Designing a minibinder against a UspA domain protein

The target is a UspA domain-containing protein from Selenomonadaceae, a member of the universal stress protein family. Its binding site consists of a largely hydrophobic strand near the end of the chain, together with neighbouring helices and loops that carry both nonpolar and charged side chains.

Target sequence, possibly one domain of the protein: MMSAIKKILVPVDGSVGGCKAVDEALFIAEKCDAELDFVYVASNINKDIPSHIVFDRIWEKLSDERKARKHVKSGHIAKSILEVADEQGSDMIVMGSRGLGLLKGVLIGSVSQKVIEEAKIPVMVVK

Starting minibinder, 81 residues: MPTNKELAESGKPVKYGNIEFVLNPLSAENVVPVFIPIDKKIKITIDELVEALRFIAKKLGLPKPLTLIVKDTKEFREFIR

This is the structural model for those sequences.
Amino acid sequence: MMSAIKKILVPVDGSVGGCKAVDEALFIAEKCDAELDFVYVASNINKDIPSHIVFDRIWEKLSDERKARKHVKSGHIAKSILEVADEQGSDMIVMGSRGLGLLKGVLIGSVSQKVIEEAKIPVMVVK
Amino acid sequence: MPTNKELAESGKPVKYGNIEFVLNPLSAENVVPVFIPIDKKIKITIDELVEALRFIAKKLGLPKPLTLIVKDTKEFREFIR
């Protein structure tokens, strides 16, 4: 059976939470035979893991590099994520829960919360 | 129609096909509920999961699919075939 999930968007930052989201996105992409779009949004270069290091680590895990793409953005993080999702025609977003959110008992960061609130496609948040 | 918070607090499962989910009781009005499948023997495809999220959102009158929050990736993968 051919999956309706063909393109998965994955925001990445090299954090532990972001790496968990990448691992789940790889699992889902294998199950769906889906393409992956990885989005790195630069916010603070001096404290961030450089985008090329983040992508190199991900690319080491890929079974088929032809089904994955890199996107480097800067500016408002959640807006950038949603813009790439729209531009690429993403069917789903898989992201980490980095940062403290408004939900007690389930920590969801402000970026994750904003994406959840504004996305028109399914979102999976990995803790 | 009950809110996501009210439904989660009731403990009543939400059903899609052969799959039942219990909403996480800590879900808030402006954040999508967390689903926990009740029958751990049933495995679903990613497509079936996404369709369940869309169906439940529609049943609740929400304009977009529910977000799934995965707290335990090992447990999550056990449900996926």
């Amino acid at each position: 059976m051919m999956s309706a999930i063909k393109k998965i968007l994955v925001p990445v930052d090299g954090s532990v939470g972001g790496c968990k989201a990448v691992d789940e996105a790889l699992f889902i992409a294998e199950k769906c035979d889906a393409e992956l779009d990885f989005v790195y949004v630069a916010s603070n270069i001096n404290k961030d893991i450089p985008s090329h290091i983040v992508f190199d680590r991900i690319w080491e895990k890929l079974s088929d590099e032809r089904k994955a793409r890199k996107h480097v953005k800067s500016g408002h993080i959640a807006k950038s994520i949603l813009e790439v999702a729209d531009e690429q025609g993403s069917d789903m977003i898989v992201m980490g829960s980095r940062g403290l959110g408004l939900l007690k008992g389930v920590l969801i960061g402000s970026v994750s919360q904003k994406v959840i609130e504004e996305a028109k496609i399914p979102v999976m948040v990995v803790k | 129609m009950p809110t996501n918070k009210e439904l989660a607090e009731s403990g009543k499962p939400v059903k899609y096909g052969n799959i039942e989910f219990v909403l996480n009781p800590l879900s808030a009005e402006n954040v999508v509920p967390v689903f926990i499948p009740i029958d751990k023997k049933i495995k679903i495809t990613i497509d079936e999961l996404v369709e369940a999220l869309r169906f439940i959102a529609k049943k609740l009158g929400l304009p977009k699919p529910l977000t799934l929050i995965v707290k335990d990736t090992k447990e999550f993968r056990e449900f996926i075939r």

All structures and binding outcomes here are computed, and none has been checked by experiment. Each variant is made from the best design so far, called the baseline, and compared with it.

What does F76E+R77P+R81K do? Binder Phe76 rests on target Phe27 and Met124, binder Arg77 engages target Asp23, Glu24 and Phe27, and binder Arg81 grazes target Lys31. Predicted binding is far weaker, and no reliable bound arrangement emerges. Charge on a hydrophobic patch and proline in a helix are both plausible causes.

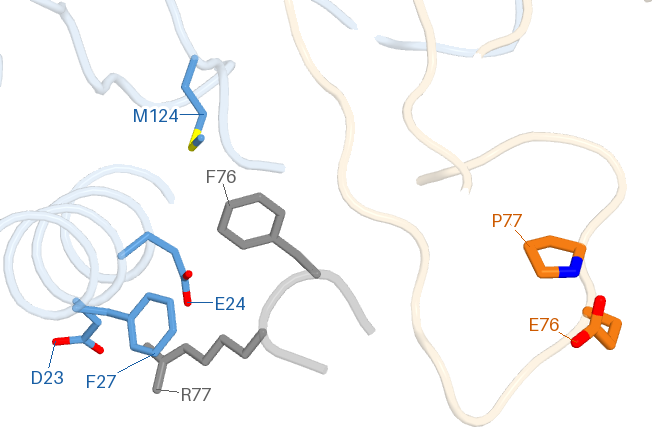
R77P and F76E laid onto the earlier pose near target Asp23, Glu24, Phe27 and Met124, with old side chains gray, new ones orange and target residues blue. The close-ups each come from a single predicted structure, whose polar contacts are dashed; a bond that most other predictions lack is treated as absent in the text.

How does T67I fare, where the binder's loop threonine lies against target Ile116 and Val123? It is predicted to be harmless, but is not kept. Isoleucine retains only the Ile116 contact, so extra hydrophobicity seems to buy nothing.

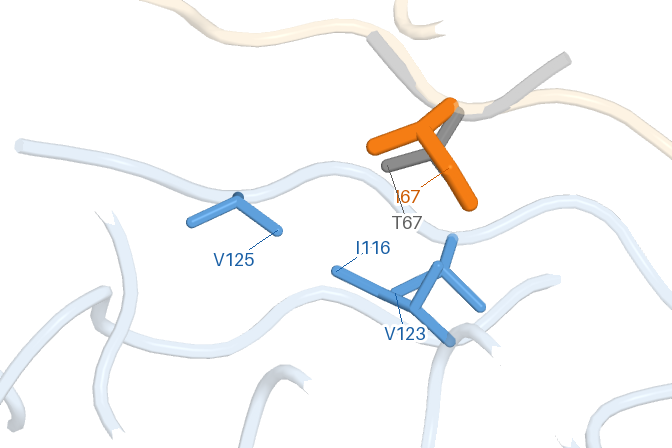
T67I beside target Ile116, Val123 and Val125.

Does R54M matter, given that this arginine in the binder's second helix leans on target Pro122? Predicted affinity holds steady, and the baseline stays. Methionine only brushes the proline, suggesting that neither the charge nor close packing is essential here.

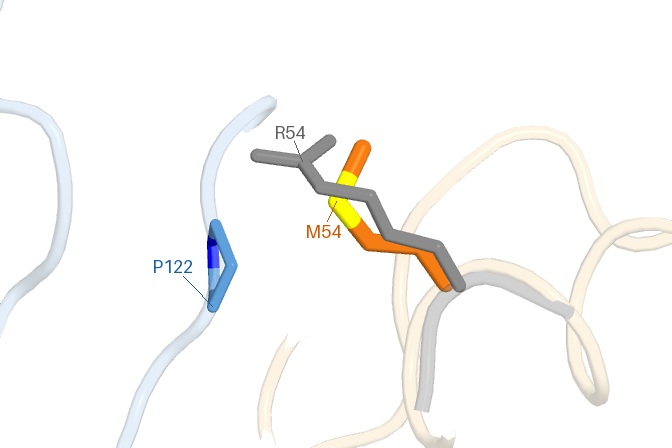
R54M beside target Pro122.

What about T45I+V70W? The binder's loop residue Thr45 has no stable target contact, while its strand residue Val70 touches target Met124 and forms backbone hydrogen bonds with target Val125 and Lys127. The pair comes out behind in the prediction. Tryptophan hardly reaches those partners, although binder Leu26 gains contact with target Ile108. The bulky ring may disturb the pairing of the strands.

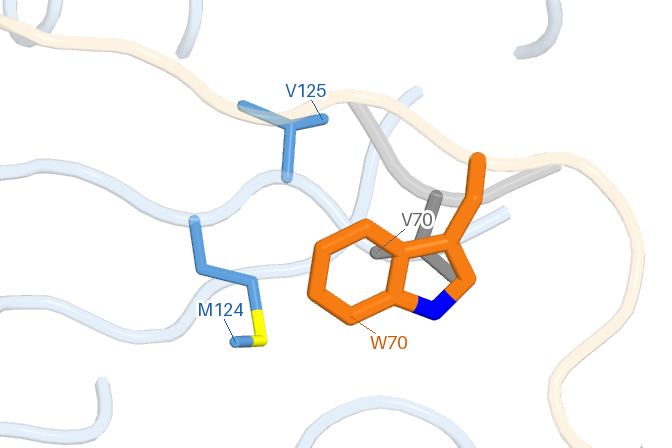
V70W beside target Met124 and Val125.

What follows from V50W+I80W, when the binder's helical Val50 meets target Ile5 and its loop residue Ile80 meets target Phe27 and Lys31? Predicted affinity falls sharply. The binder can no longer be placed with confidence, perhaps because one or both tryptophans are too large for the available space.

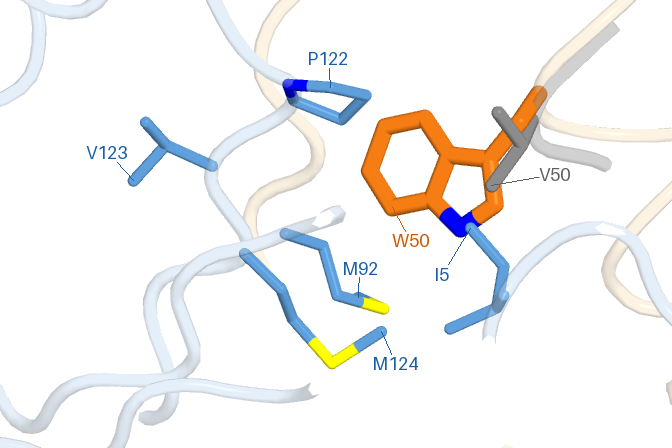
V50W among target Ile5, Met92, Pro122, Val123 and Met124.

How does L68I+R77I compare? Binder Leu68 pairs its backbone with target Val123 and Val125, and binder Arg77 forms a salt bridge to target Glu24 alongside its Asp23 and Phe27 contacts. The variant is predicted to be harmful. The strand pairing survives, with binder Ile68 touching target Met124, but binder Ile77 keeps only Phe27 and binder Thr73 leaves Glu24. Losing the polar links to the target helix is a likely cost.

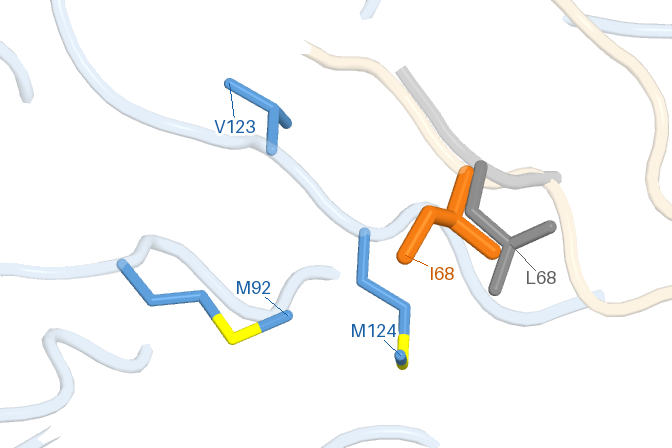
L68I near target Met92, Val123 and Met124.

What happens with T73G, at a threonine in the binder's third helix that sits against target Glu24? This mutation alone is predicted to be severely damaging, leaving no trustworthy model of the complex. Glycine removes the side chain and favors flexibility, so it may unsettle the helix as well as the contact.

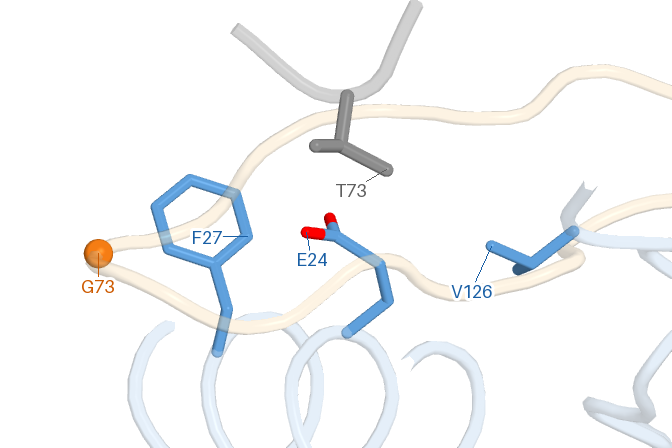
T73G laid onto the earlier pose near target Glu24, Phe27 and Val126.

Does K64R+R81Q change anything? The binder's loop lysine hydrogen-bonds to the backbone of target Glu117, and its terminal arginine skims target Lys31. Predicted binding is about the same, so neither mutation is kept. Binder Arg64 preserves the bond and also lies against Glu117, while Gln81 remains marginal. The two basic side chains apparently do the same job at position 64.

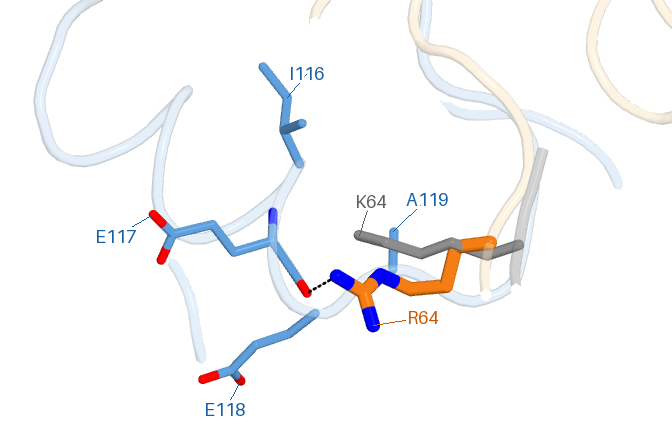
K64R beside target Ile116, Glu117, Glu118 and Ala119.

And V34F, in the binder's third strand, where valine has no lasting contact with the target? Predicted affinity rises, and this becomes the baseline. Phenylalanine makes no lasting contact either, so the interface does not explain the gain. Better packing within the binder is one possibility.

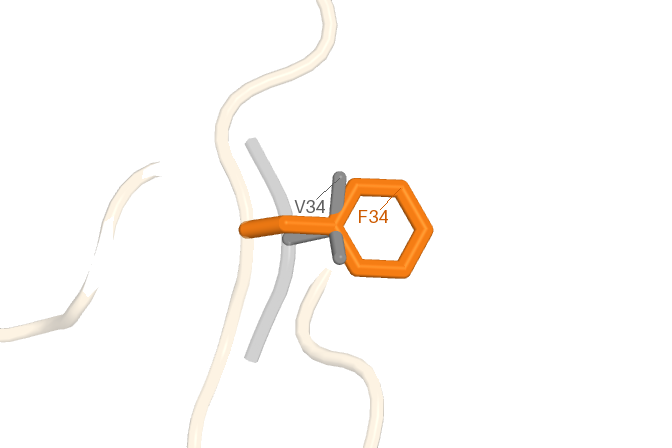
V34F, with no target residue close enough to draw.

What comes of N24Q+P33A, at two binder strand positions without stable target contacts? The variant comes out ahead in the prediction, and both mutations are carried forward. Binder Gln24 reaches target Val106, while Ala33 stays off the interface. Elsewhere, binder Asn30 and Arg77 gain packing against target Glu117 and Glu24 respectively, and binder Phe76 loses target Phe27. Either the new contacts or relief from a proline in a strand could be responsible.

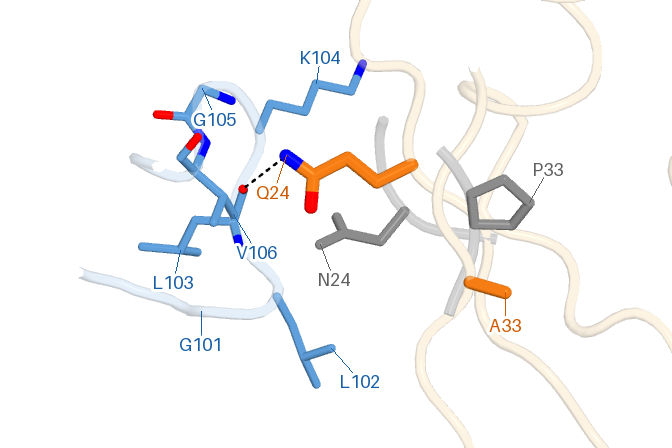
N24Q and P33A near the target stretch from Gly101 to Val106.

Where does S27K+L68I+V70W land? Binder Ser27 grazes target Glu117, while binder Leu68 and Val70 pair with the target strand and touch its Met124. Predicted binding is much weaker. Yet the pairing and Met124 contacts persist, and binder Lys27 just brushes target Gln113 and Glu117. Binder Phe76 regains target Phe27 as Arg77 loses its packing against target Glu24. These shifts hardly explain so large a drop, though L68I and V70W each appear in an earlier setback.

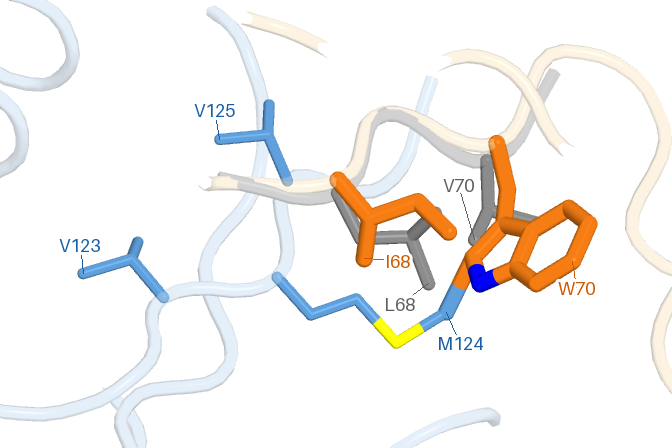
V70W and L68I beside target Val123, Met124 and Val125.

What is the effect of N30T+V50K+R81W? In the baseline, binder Asn30 touches target Glu117, Val50 sits against target Ile5 and Pro122, and Arg81 skims target Lys31. Predicted affinity falls. Binder Thr30 and Trp81 behave like their predecessors, Lys50 adds a hydrogen bond to the backbone of target Ser3, and Lys64 settles against target Glu117. However, binder Arg54 and Pro65 both lose target Pro122, suggesting that a long, charged residue at position 50 disturbs this nonpolar patch.

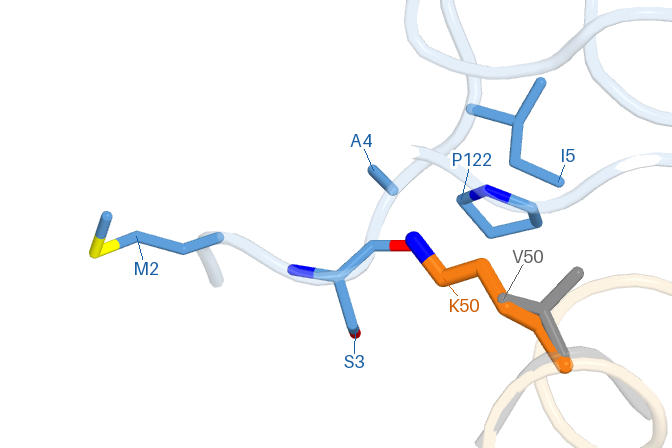
V50K among target Met2, Ser3, Ala4, Ile5 and Pro122.

How does V50K+E51M fare, replacing the same valine along with a helical neighbour that only grazes target Met2? It is predicted to be harmful. Both new side chains reach Met2, and binder Lys50 and Lys64 bond to the backbones of target Ser3 and Ala119 respectively, but binder Arg54 again loses target Pro122. The shared V50K is the likeliest cause, although it is never tested alone.

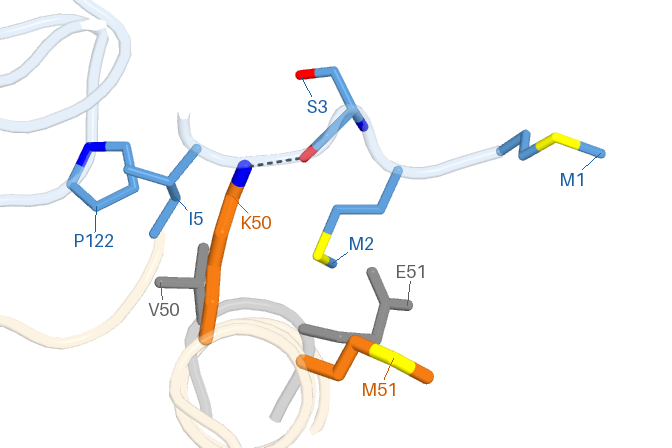
V50K and E51M near target Met1, Met2, Ser3, Ile5 and Pro122.

What about E48A+R54S+L68A? The binder's helical Glu48 has no stable target partner, its Arg54 meets target Pro122, and its Leu68 joins the target strand and touches Met124 there. This variant comes out far behind in the prediction. The binder shifts position, and none of the new residues holds a target contact. Since R54M is tolerated, shrinking Leu68 is the leading suspect, though serine could also weaken the helix.

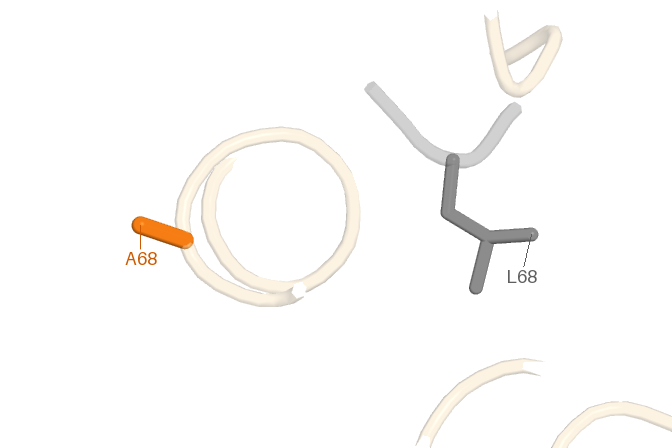
L68A with the old binder laid onto the new pose and no target residue close enough to draw.

Does Q24K+K64N+I80F move the prediction? Binder Gln24 touches target Val106, Lys64 bonds to the backbones of target Ile116 and Glu117, and Ile80 rests on target Phe27 and Lys31. The set is predicted to be tolerated, with no gain, and the baseline stands. Binder Lys24 loses Val106, Asn64 bonds to the backbone of target Ala119 and touches target Lys120, and Phe80 keeps only Phe27. These positions seem adaptable, unless opposing effects cancel.

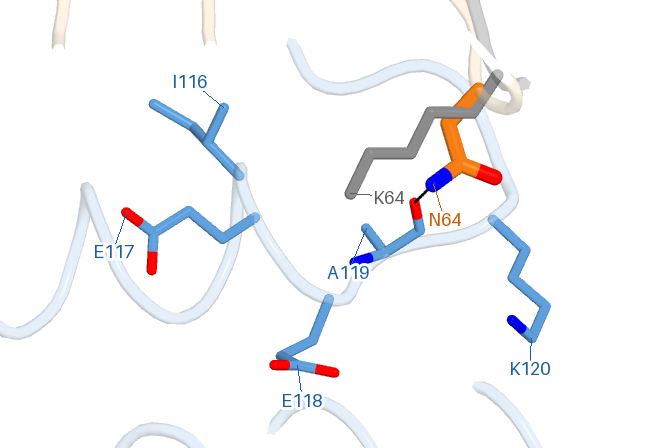
K64N beside the target stretch from Ile116 to Lys120.

What does I38P+K41N+L62Q do, at three binder loop positions lacking steady target contacts? It is predicted to be advantageous, and all three mutations join the baseline. None gains a target partner, but binder Lys64 adds a bond to the backbone of target Ala119, while binder Val50 loses target Ile5. Altered loop shapes may adjust how the binder sits, though no single mutation can be credited.

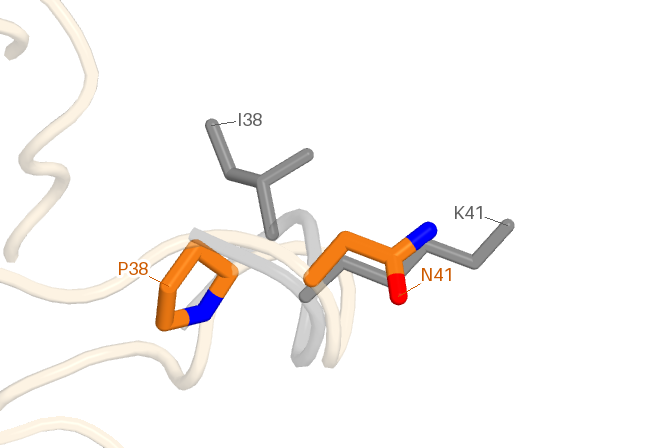
I38P and K41N, with no target residue close enough to draw.

Does reversing a charge with R81D matter, where the binder's terminal arginine only skims target Lys31? Predicted affinity is essentially unchanged, and the mutation is not kept. Aspartate makes equally little contact, so the chain end may be too mobile to profit from opposite charges.

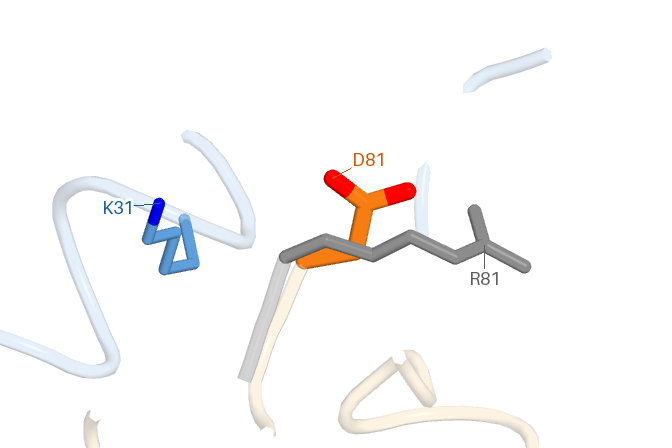
R81D near target Lys31.

The best design overall is therefore N24Q+P33A+V34F+I38P+K41N+L62Q. Its predicted binding is far stronger than that of the start, and its interface is modelled with confidence.

Final sequence: MPTNKELAESGKPVKYGNIEFVLQPLSAENVVAFFIPPDKNIKITIDELVEALRFIAKKLGQPKPLTLIVKDTKEFREFIR

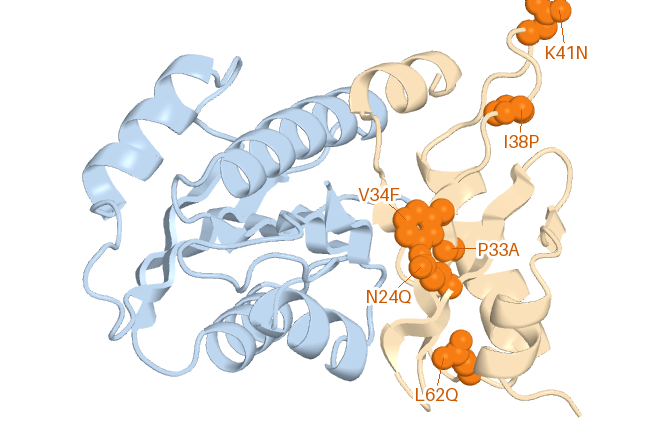
The whole final complex, with the target pale blue, the binder pale orange and side chains that differ from the start as orange spheres.

For this target, the predictions favor a binder strand whose Leu68 and Val70 pair backbone to backbone with target Val123, Val125 and Lys127. Nonpolar packing surrounds it: binder Ile46 on target Ile28 and Cys32, binder Val50 and Pro65 on target Pro122, and binder Leu26 and Thr67 on target Ile116. They also favor an intact third helix, with binder Thr73 against target Glu24, an aromatic Phe76 on target Met124, and a positive Arg77 bridging to Glu24. Binder position 64 appears to accept various hydrogen-bond donors, position 80 suits isoleucine or phenylalanine against target Phe27, and position 81 seems to matter little.

The predictions disfavor glycine at binder position 73. With less certainty, because the mutations come in groups, they also disfavor tryptophan at 70, tryptophan or lysine at 50, alanine or isoleucine at 68, glutamate at 76, and proline or isoleucine at 77. The predicted gains come from preserving this core while changing strand and loop positions that start with no stable target contact.